Researcher: The target is the minor capsid protein, with this sequence: MRYEDRVVFQLEQVATYNPKTSKKENALITYDAIPCNINPISRARKQLEFGDVKNDVSVLRIKESISHPVSHVLVNGIRYKIVDTRIYRHETSYYIEEVN

The starting minibinder is: SKEFLKAFSFVLRNKLALAFYDLKEKYKLNKEKFERLDEKISKELLEYVKKEIKKEYPNIFSKEFEKKLEKEIKKNWKWIKKNRLDEILEEPQ

Backbone model:
């Protein structure tokens, strides 16, 4: 398995009121890029495990464990929401849905 | 926020699973042994994850936060027992 892509993890927090602009603004934490593998899951697996998820689901794999909260990822200029995670002894999988 | 709570729940789930992998090796667990050691293992996992969170977030760790954290750890450990236990126990070393 090749880890040729780079993923940027993000945490999007609840919008807070900004008195300068008089608008609610999201706080976004962005982390350094790390190596990853990304592939779409089969339609059969998507229907079986993620039938309630509207869009296609991909699996993102990294050789690290992330010990802090994360909500989104950027890979190849595309932003995804994390819908599930599975940690294994030596690898972490994130199941991700593209957001517009 | 709901998104932060979900992201934090994933952190708890991952910490529990990694710690359980360590306990699997420590106790040479299979399904039968786990059933006999369930309460002991559940207690060890709870205390371990509480300590890890306190270490990582010392400034927000209070008695009130600890009570909520224990509830969330137990909820996520129940989820792992239902959804991941057999997979983890059957995984080769």
């Amino acid at each position: 398995m090749r880890y040729e892509d780079r993923v940027v993890f993000q945490l999007e927090q609840v919008a807070t009121y900004n008195p300068k602009t008089s608008k609610k603004e999201n706080a976004l934490i962005t982390y350094d890029a790390i190596p990853c593998n990304i592939n779409p899951i089969s339609r059969a697996r998507k229907q079986l495990e993620f039938g309630d998820v509207k869009n296609d689901v991909s699996v993102l794999r990294i050789k690290e464990s992330i010990s802090h909260p994360v909500s989104h990822v950027l890979v190849n200029g595309i932003r995804y929401k994390i819908v599930d995670t599975r940690i294994y002894r030596h690898e972490t999988s994130y199941y991700i849905e593209e957001v517009n | 926020s709901k998104e932060f709570l979900k992201a934090f729940s994933f952190v708890l789930r991952n910490k529990l699973a990694l710690a359980f992998y360590d306990l699997k090796e420590k106790y040479k667990l299979n399904k039968e042994k786990f059933e006999r050691l369930d309460e002991k293992i559940s207690k060890e996992l709870l205390e371990y994850v509480k300590k890890e969170i306190k270490k990582e977030y010392p400034n927000i760790f209070s008695k009130e936060f600890e009570k909520k954290l224990e509830k969330e750890i137990k909820k996520n450990w129940k989820w792992i027992k239902k959804n991941r236990l057999d997979e983890i126990l059957e995984e080769p070393q």

Modeller: Every structure and every effect on binding here is a computational judgement of a predicted interface, not a measurement.

Researcher: With F4M and N14Q, is the first mutant a worse binder than the starting design?

Modeller: No, it is predicted to bind far better. Both positions lie in the binder's first helix. Gln14 keeps the contact Asn14 has with target Ile87 and, with its longer reach, adds hydrogen bonds to target Ser65 and Thr92. Met4 touches target Leu11 as Phe4 does, but trades target Pro69 for Gln13. Binder Ala17 also settles against target Ile87. The substitutions come together, so neither gets sole credit. Both carry forward into the reference, the best design so far, from which each new mutant is made.

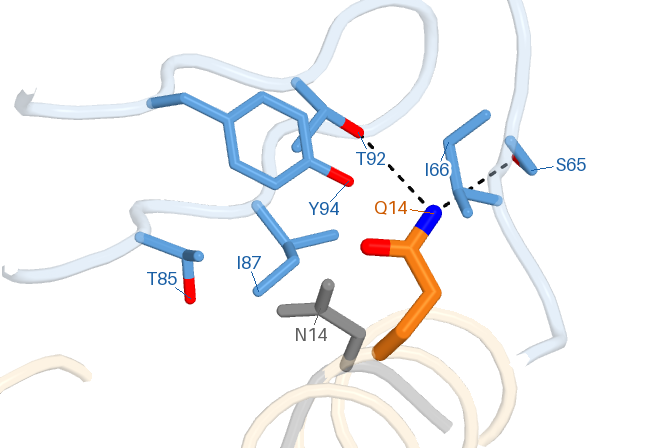
N14Q, with the old side chain in gray, the new one in orange, and target residues including Ser65, Ile87 and Thr92 in blue. Throughout, dashed lines are the polar contacts of just the one model drawn; the text goes by what most predictions agree on, which may be fewer bonds.

Researcher: Is binding to the target worse or better with F10L?

Modeller: Worse, by prediction. In the first helix, Phe10 spreads its ring over target strand residues Ile82, Asp84 and Thr85, whereas leucine reaches only Thr85. The shorter, branched side chain probably covers too little of the strand. Phe10 stays.

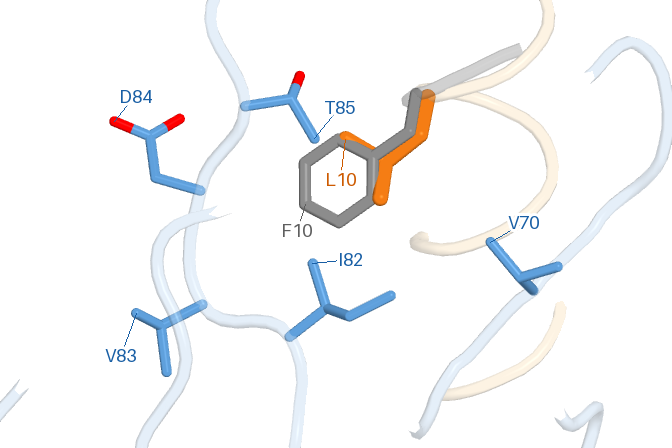
F10L beside target Ile82, Asp84 and Thr85.

Researcher: Does A7P leave binding unchanged?

Modeller: No, predicted binding drops sharply. Binder Ala7 rests against target Pro69, while the mutant cannot be placed reliably on the target. Proline lacks the backbone amide hydrogen that a helix uses, so it may distort the first helix, which carries much of the interface. Ala7 stays.

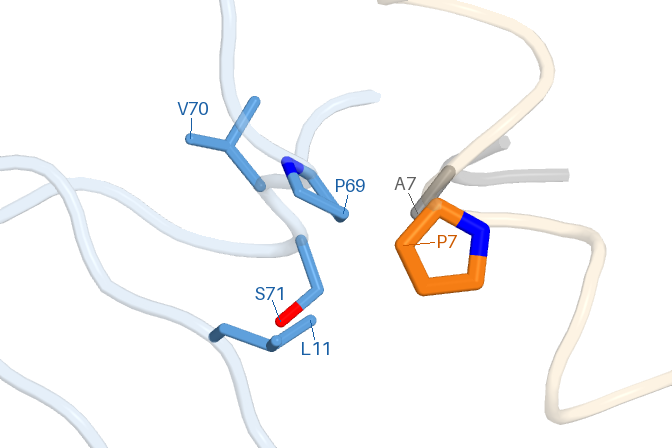
A7P near target Pro69, Val70 and Ser71.

Researcher: Do F10E and N59L undermine what the reference already does well?

Modeller: Yes, severely in the prediction, and neither is kept. No dependable bound arrangement emerges. Binder Asn59 is a loop residue without a lasting target contact, so suspicion falls on exchanging the Phe10 ring for a negative charge beside target Asp84, though the pair doesn't isolate that.

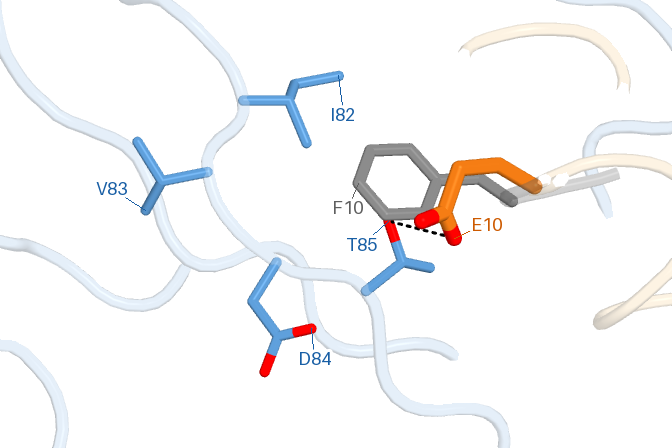
F10E alongside target Ile82, Val83, Asp84 and Thr85.

Researcher: If R84Q went into the binder, would the complex be more or less stable?

Modeller: More stable, as modelled. Arg84, in the binder's third helix, lies against target Arg86 and hydrogen-bonds to the backbone of target Ile87. Glutamine keeps both interactions without putting two positive charges together, which likely accounts for the gain. Binder Leu18 and Trp79 also pick up contacts with target Arg89 and Arg86 respectively, and binder Glu87 hydrogen-bonds to target Tyr88. R84Q joins the reference.

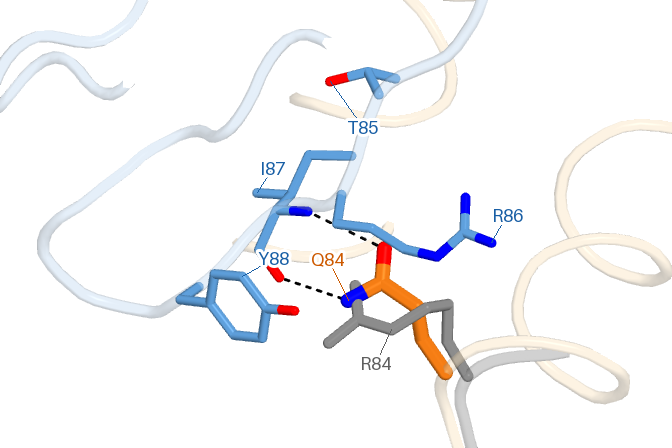
R84Q next to target Arg86, Ile87 and Tyr88.

Researcher: Is the binder worse than this reference after F8W and L18Q?

Modeller: No, it is expected to bind about the same. In the first helix, Trp8 leans on target Pro69, which Phe8 only grazes. Gln18 gives up leucine's packing against target Ile87 and Arg89 for a hydrogen bond to the backbone of target Tyr88. Gains and losses may cancel, or both may be small. Neither substitution is kept.

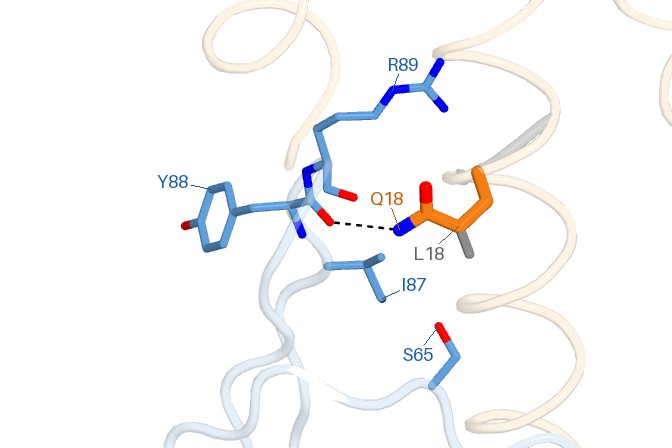
L18Q with target Ile87, Tyr88 and Arg89.

Researcher: Is binding worse or better with A17L?

Modeller: The prediction is worse. Either side chain at this first-helix position touches target Ile87, but the neighbours shift. Binder Gln14 trades its hydrogen bond with target Thr92 for one to the target's Ile66 backbone, binder Leu18 loses target Arg89, and binder Arg13 meets Ile87 while nearing the like charge of target Arg86. The extra bulk seems to disturb a close fit, so Ala17 stays.

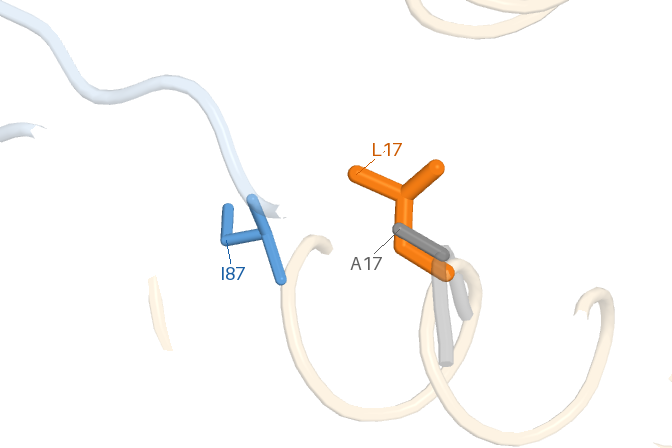
A17L beside target Ile87.

Researcher: Does Q84K leave binding unchanged?

Modeller: No, computed binding falls a long way. Binder Gln84 holds target Arg86 and the Ile87 backbone, whereas the lysine mutant has no trustworthy placement. Restoring a positive charge near Arg86 may contribute, but arginine does dock from this position, so charge cannot be the whole story. Perhaps lysine also fails to replace the packing and hydrogen bond that the other two supply. Gln84 stays.

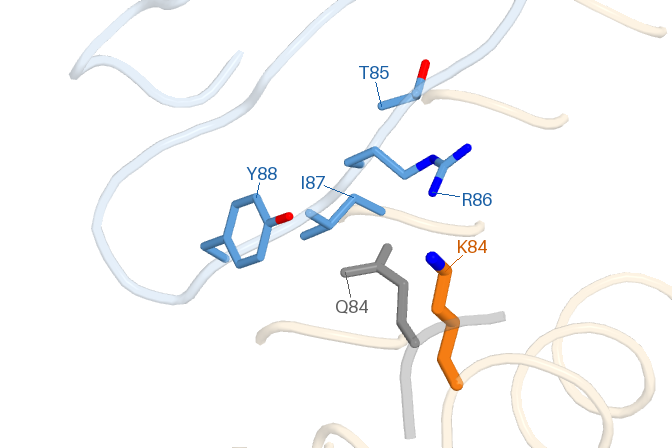
Q84K near target Arg86 and Ile87.

Researcher: Does Q93G undermine what the reference does well?

Modeller: No, it keeps pace in the prediction. The binder's last residue sits in a loop and makes no persistent target contact here as either glutamine or glycine, so there appears to be little to lose. The reference keeps Gln93.

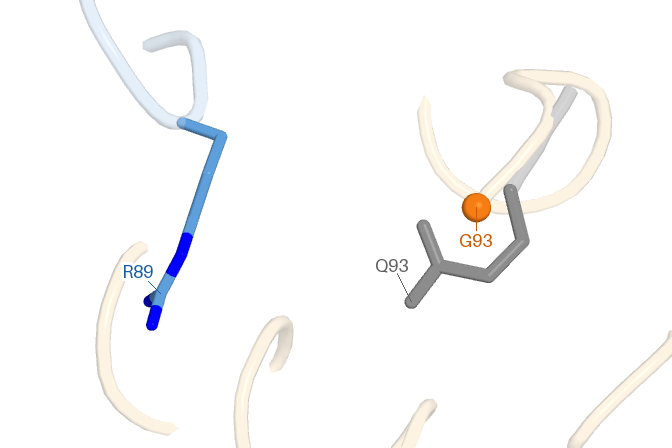
Q93G with target Arg89.

Researcher: With Q14Y and E87K, would the complex be more or less stable?

Modeller: Less stable, by prediction. Binder Tyr14 hydrogen-bonds to target Ser65 and touches Ser67, but gives up glutamine's contacts with target Ile87 and Thr92. In the binder's third helix, Lys87 still lies against target Tyr88 but lacks glutamate's hydrogen bond to it. Binder Leu18 also loses target Arg89. Either substitution could be responsible, and both are dropped.

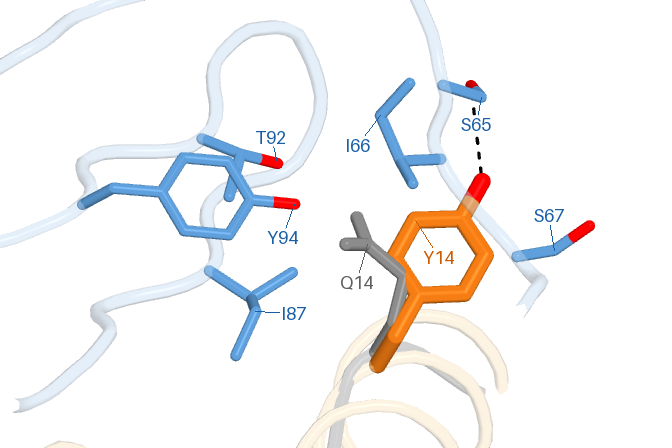
Q14Y among target Ser65, Ser67, Ile87 and Thr92.

Researcher: Do R13K and Q14N make a worse binder than the reference?

Modeller: No, predicted binding is about the same. Binder Lys13 loses arginine's salt bridge to target Asp84, and Asn14 only skims target Ser65, Ile87 and Thr92, which glutamine engages. The contacts don't explain why this costs so little, and it cautions against crediting the earlier gain to N14Q alone. The reference is unchanged.

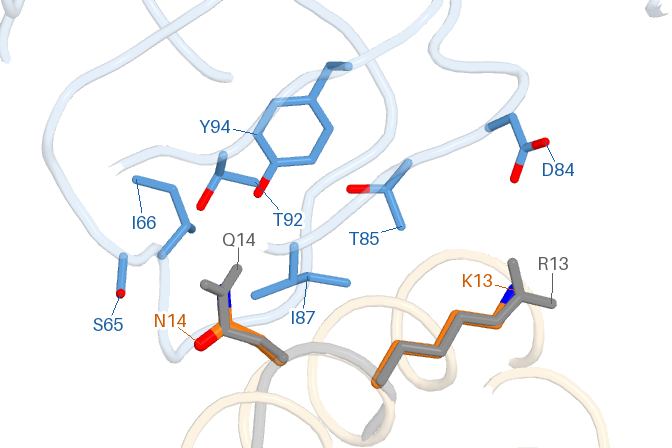
R13K and Q14N with target Ser65, Asp84, Ile87 and Thr92.

Researcher: Is binding worse or better with V11F and E91D?

Modeller: Better, as computed. In the first helix, Phe11 meets the same target loop residues as valine, Ser67, His68 and Pro69, and its ring plausibly covers them more fully. Binder loop residue 91 merely shifts from brushing target Tyr88 to brushing Arg89. Elsewhere, binder Glu3 gains target His72, binder Phe10 gains target Val83, and binder Ala7 moves from target Pro69 to Ser71, while the binder's Gln14 and Leu18 lose their links to target Thr92 and Arg89. V11F is the likelier cause, though it isn't isolated. Both substitutions enter the reference.

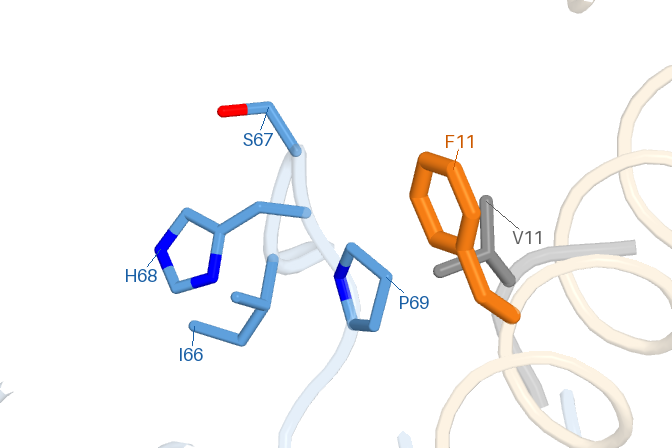
V11F beside target Ser67, His68 and Pro69.

Researcher: Does S1H leave binding unchanged?

Modeller: Yes, essentially unchanged in the prediction. At the binder's amino terminus, histidine rests on target Val14, while serine only brushes target Glu12 and Val14. A contact from a presumably mobile chain end may be worth little. Ser1 stays.

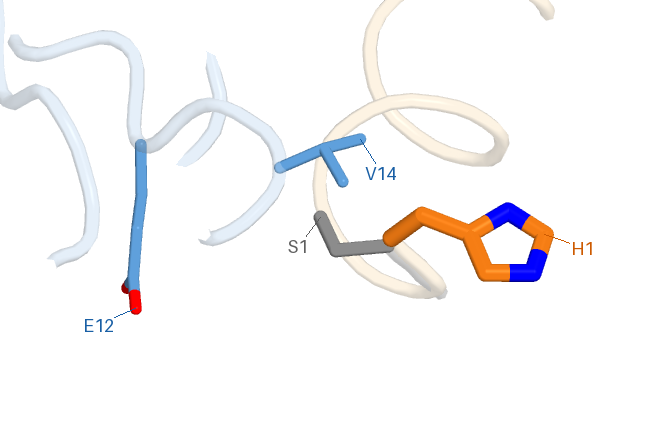
S1H near target Glu12 and Val14.

Researcher: Do F10M and Q93L undermine the reference's strengths?

Modeller: No, the mutant is predicted to keep pace. Binder Met10 loses target Val83 but still spans Ile82, Asp84 and Thr85. Leucine doesn't manage that span, which suggests that nonpolar reach matters more here than aromaticity. In the current reference, binder Gln93 touches target Arg89 and hydrogen-bonds to His90; Leu93 retains only the Arg89 contact. Neither substitution carries forward.

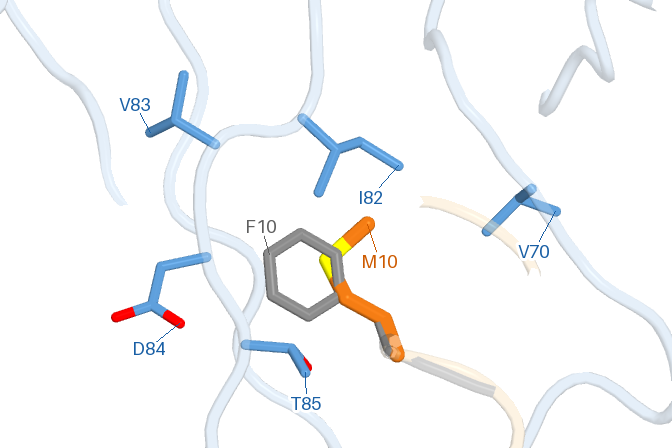
F10M alongside target Ile82, Val83, Asp84 and Thr85.

Researcher: If E3I and F20L went in, would the complex be more or less stable?

Modeller: About equally stable, as modelled. Both are in the first helix. Ile3 replaces a negative charge near target Glu12 with packing against that residue, but loses glutamate's contact with target His72, possibly an even trade. Binder position 20 has no regular target partner with either side chain. The reference stands.

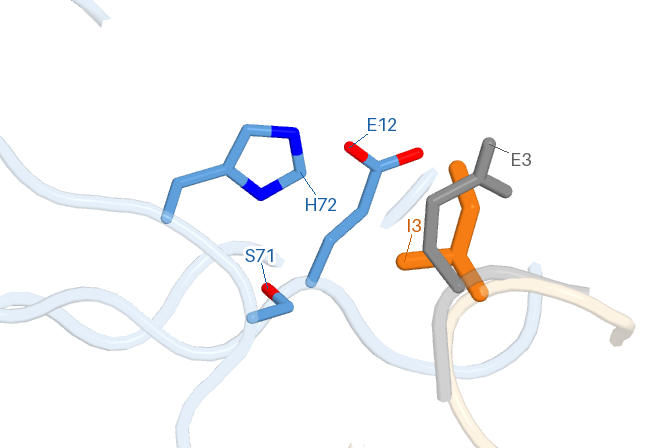
E3I with target Glu12, Ser71 and His72.

Researcher: Is the binder worse than the reference after M4F and E52K?

Modeller: No, it is expected to bind about as well. The restored binder Phe4 lies against target Leu11, Gln13 and Val14, whereas Met4 by now hardly reaches the target. Position 52, in the binder's second helix, makes no sustained contact either way. The added packing brings no evident benefit, so position 4 seems to accept either hydrophobic residue. Neither substitution is adopted.

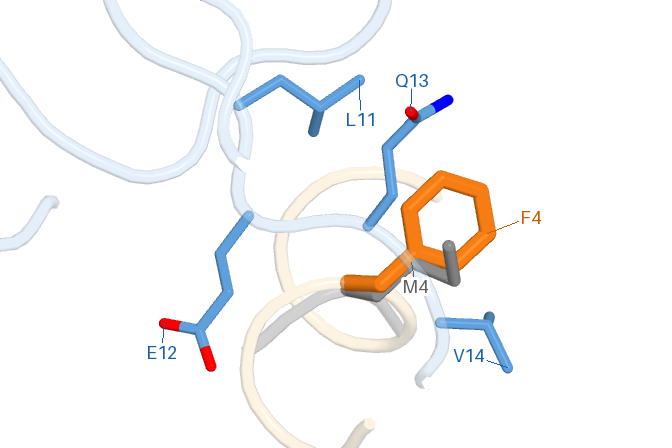
M4F beside target Leu11, Gln13 and Val14.

Researcher: Is binding worse or better with F10E and E87D?

Modeller: Predicted binding is worse. Binder Glu10 forfeits the ring's packing along target Ile82 to Thr85 and sits near the like charge of Asp84. The shorter binder Asp87 loses the hydrogen bond to target Tyr88 and scarcely touches it. The binder's Arg13 and Gln14 also lose hydrogen bonds to the target backbone, although its Lys6 gains one. Both mutants containing F10E fare poorly, which points to that substitution without isolating it. The reference keeps Phe10 and Glu87.

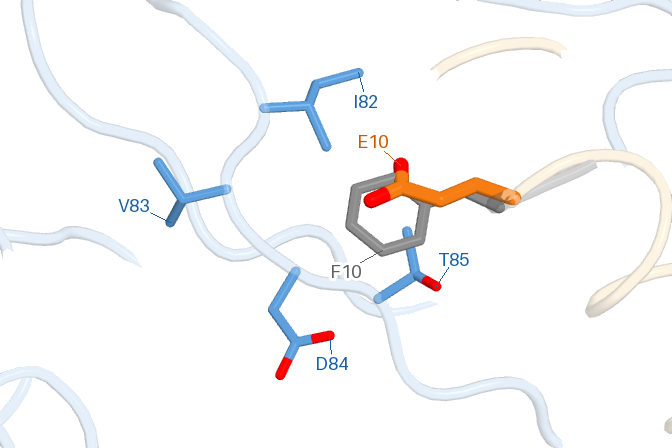
F10E near target Asp84 and its neighbours Ile82, Val83 and Thr85.

Researcher: Do A7N and Q14L leave binding unchanged?

Modeller: No, computed binding goes down. Binder Asn7 touches target Val70 and Ser71 just as alanine does. Binder Leu14 lies against target Ile66 and Ile87, but its side chain cannot make glutamine's hydrogen bond to the Ile66 backbone. Binder Glu3 also loses target His72, and binder Arg13 its bond to the target's Thr85 backbone. Lost polarity at 14 or added bulk at 7 could be the cause. Both are set aside.

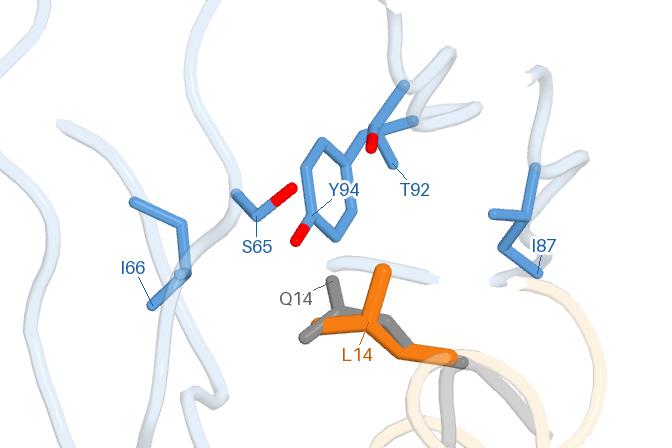
Q14L among target Ser65, Ile66 and Ile87.

Researcher: Do S1L and F11Y undermine what the reference does well?

Modeller: No, predicted binding holds level. Binder Tyr11 keeps the ring's contacts with target Ser67, His68 and Pro69 and adds a hydrogen bond to the Ser67 backbone, which may only repay the cost of taking its hydroxyl out of water. Binder Leu1 reaches target Val14, as histidine does, again with no apparent benefit. Neither is kept.

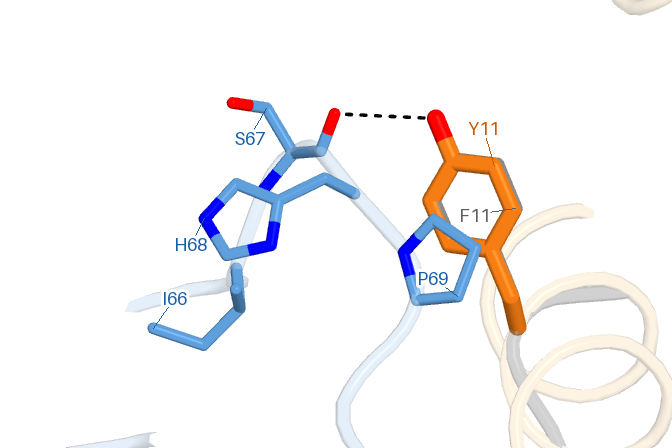
F11Y next to target Ser67, His68 and Pro69.

Researcher: Which design is best overall?

Modeller: The one carrying F4M, V11F, N14Q, R84Q and E91D. It is predicted to bind far better than the start, with a confidently modelled interface. Its sequence is: SKEMLKAFSFFLRQKLALAFYDLKEKYKLNKEKFERLDEKISKELLEYVKKEIKKEYPNIFSKEFEKKLEKEIKKNWKWIKKNQLDEILEDPQ

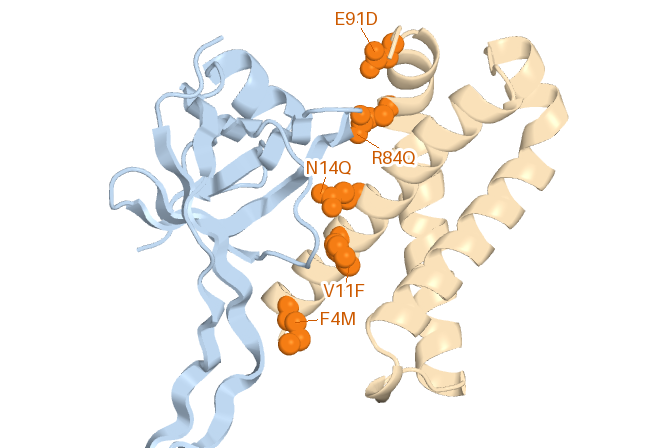
The whole final complex, with the target in pale blue, the binder in pale orange and the side chains that differ from the start as orange spheres.

Researcher: What does this target want from a binder?

Modeller: The predictions favor a first helix that lays broad nonpolar side chains on the target. Binder position 10 suits phenylalanine, or apparently methionine, to span target Ile82 to Thr85. Position 11 suits an aromatic ring over the target's Ser67 to Pro69 loop. Alanine is favored at binder positions 7 and 17, where space seems tight, and an amide at 14, near target Ser65 and Ile87. In the best design, binder Arg13 and Asp22 also form salt bridges with target Asp84 and Arg89, and binder Tyr21 rests on target Tyr88, though none of these is shown to be essential.

From the third helix, the predictions favor neutral Gln84, which bonds to the target's Ile87 backbone beside Arg86, and probably Glu87, which reaches target Tyr88. They disfavor proline at binder position 7, leucine at 10 or 17, and a positive charge at 84, especially lysine. On the less certain evidence of paired substitutions, they also disfavor glutamate at 10 and tyrosine or leucine at 14, while changes at the chain ends make little predicted difference.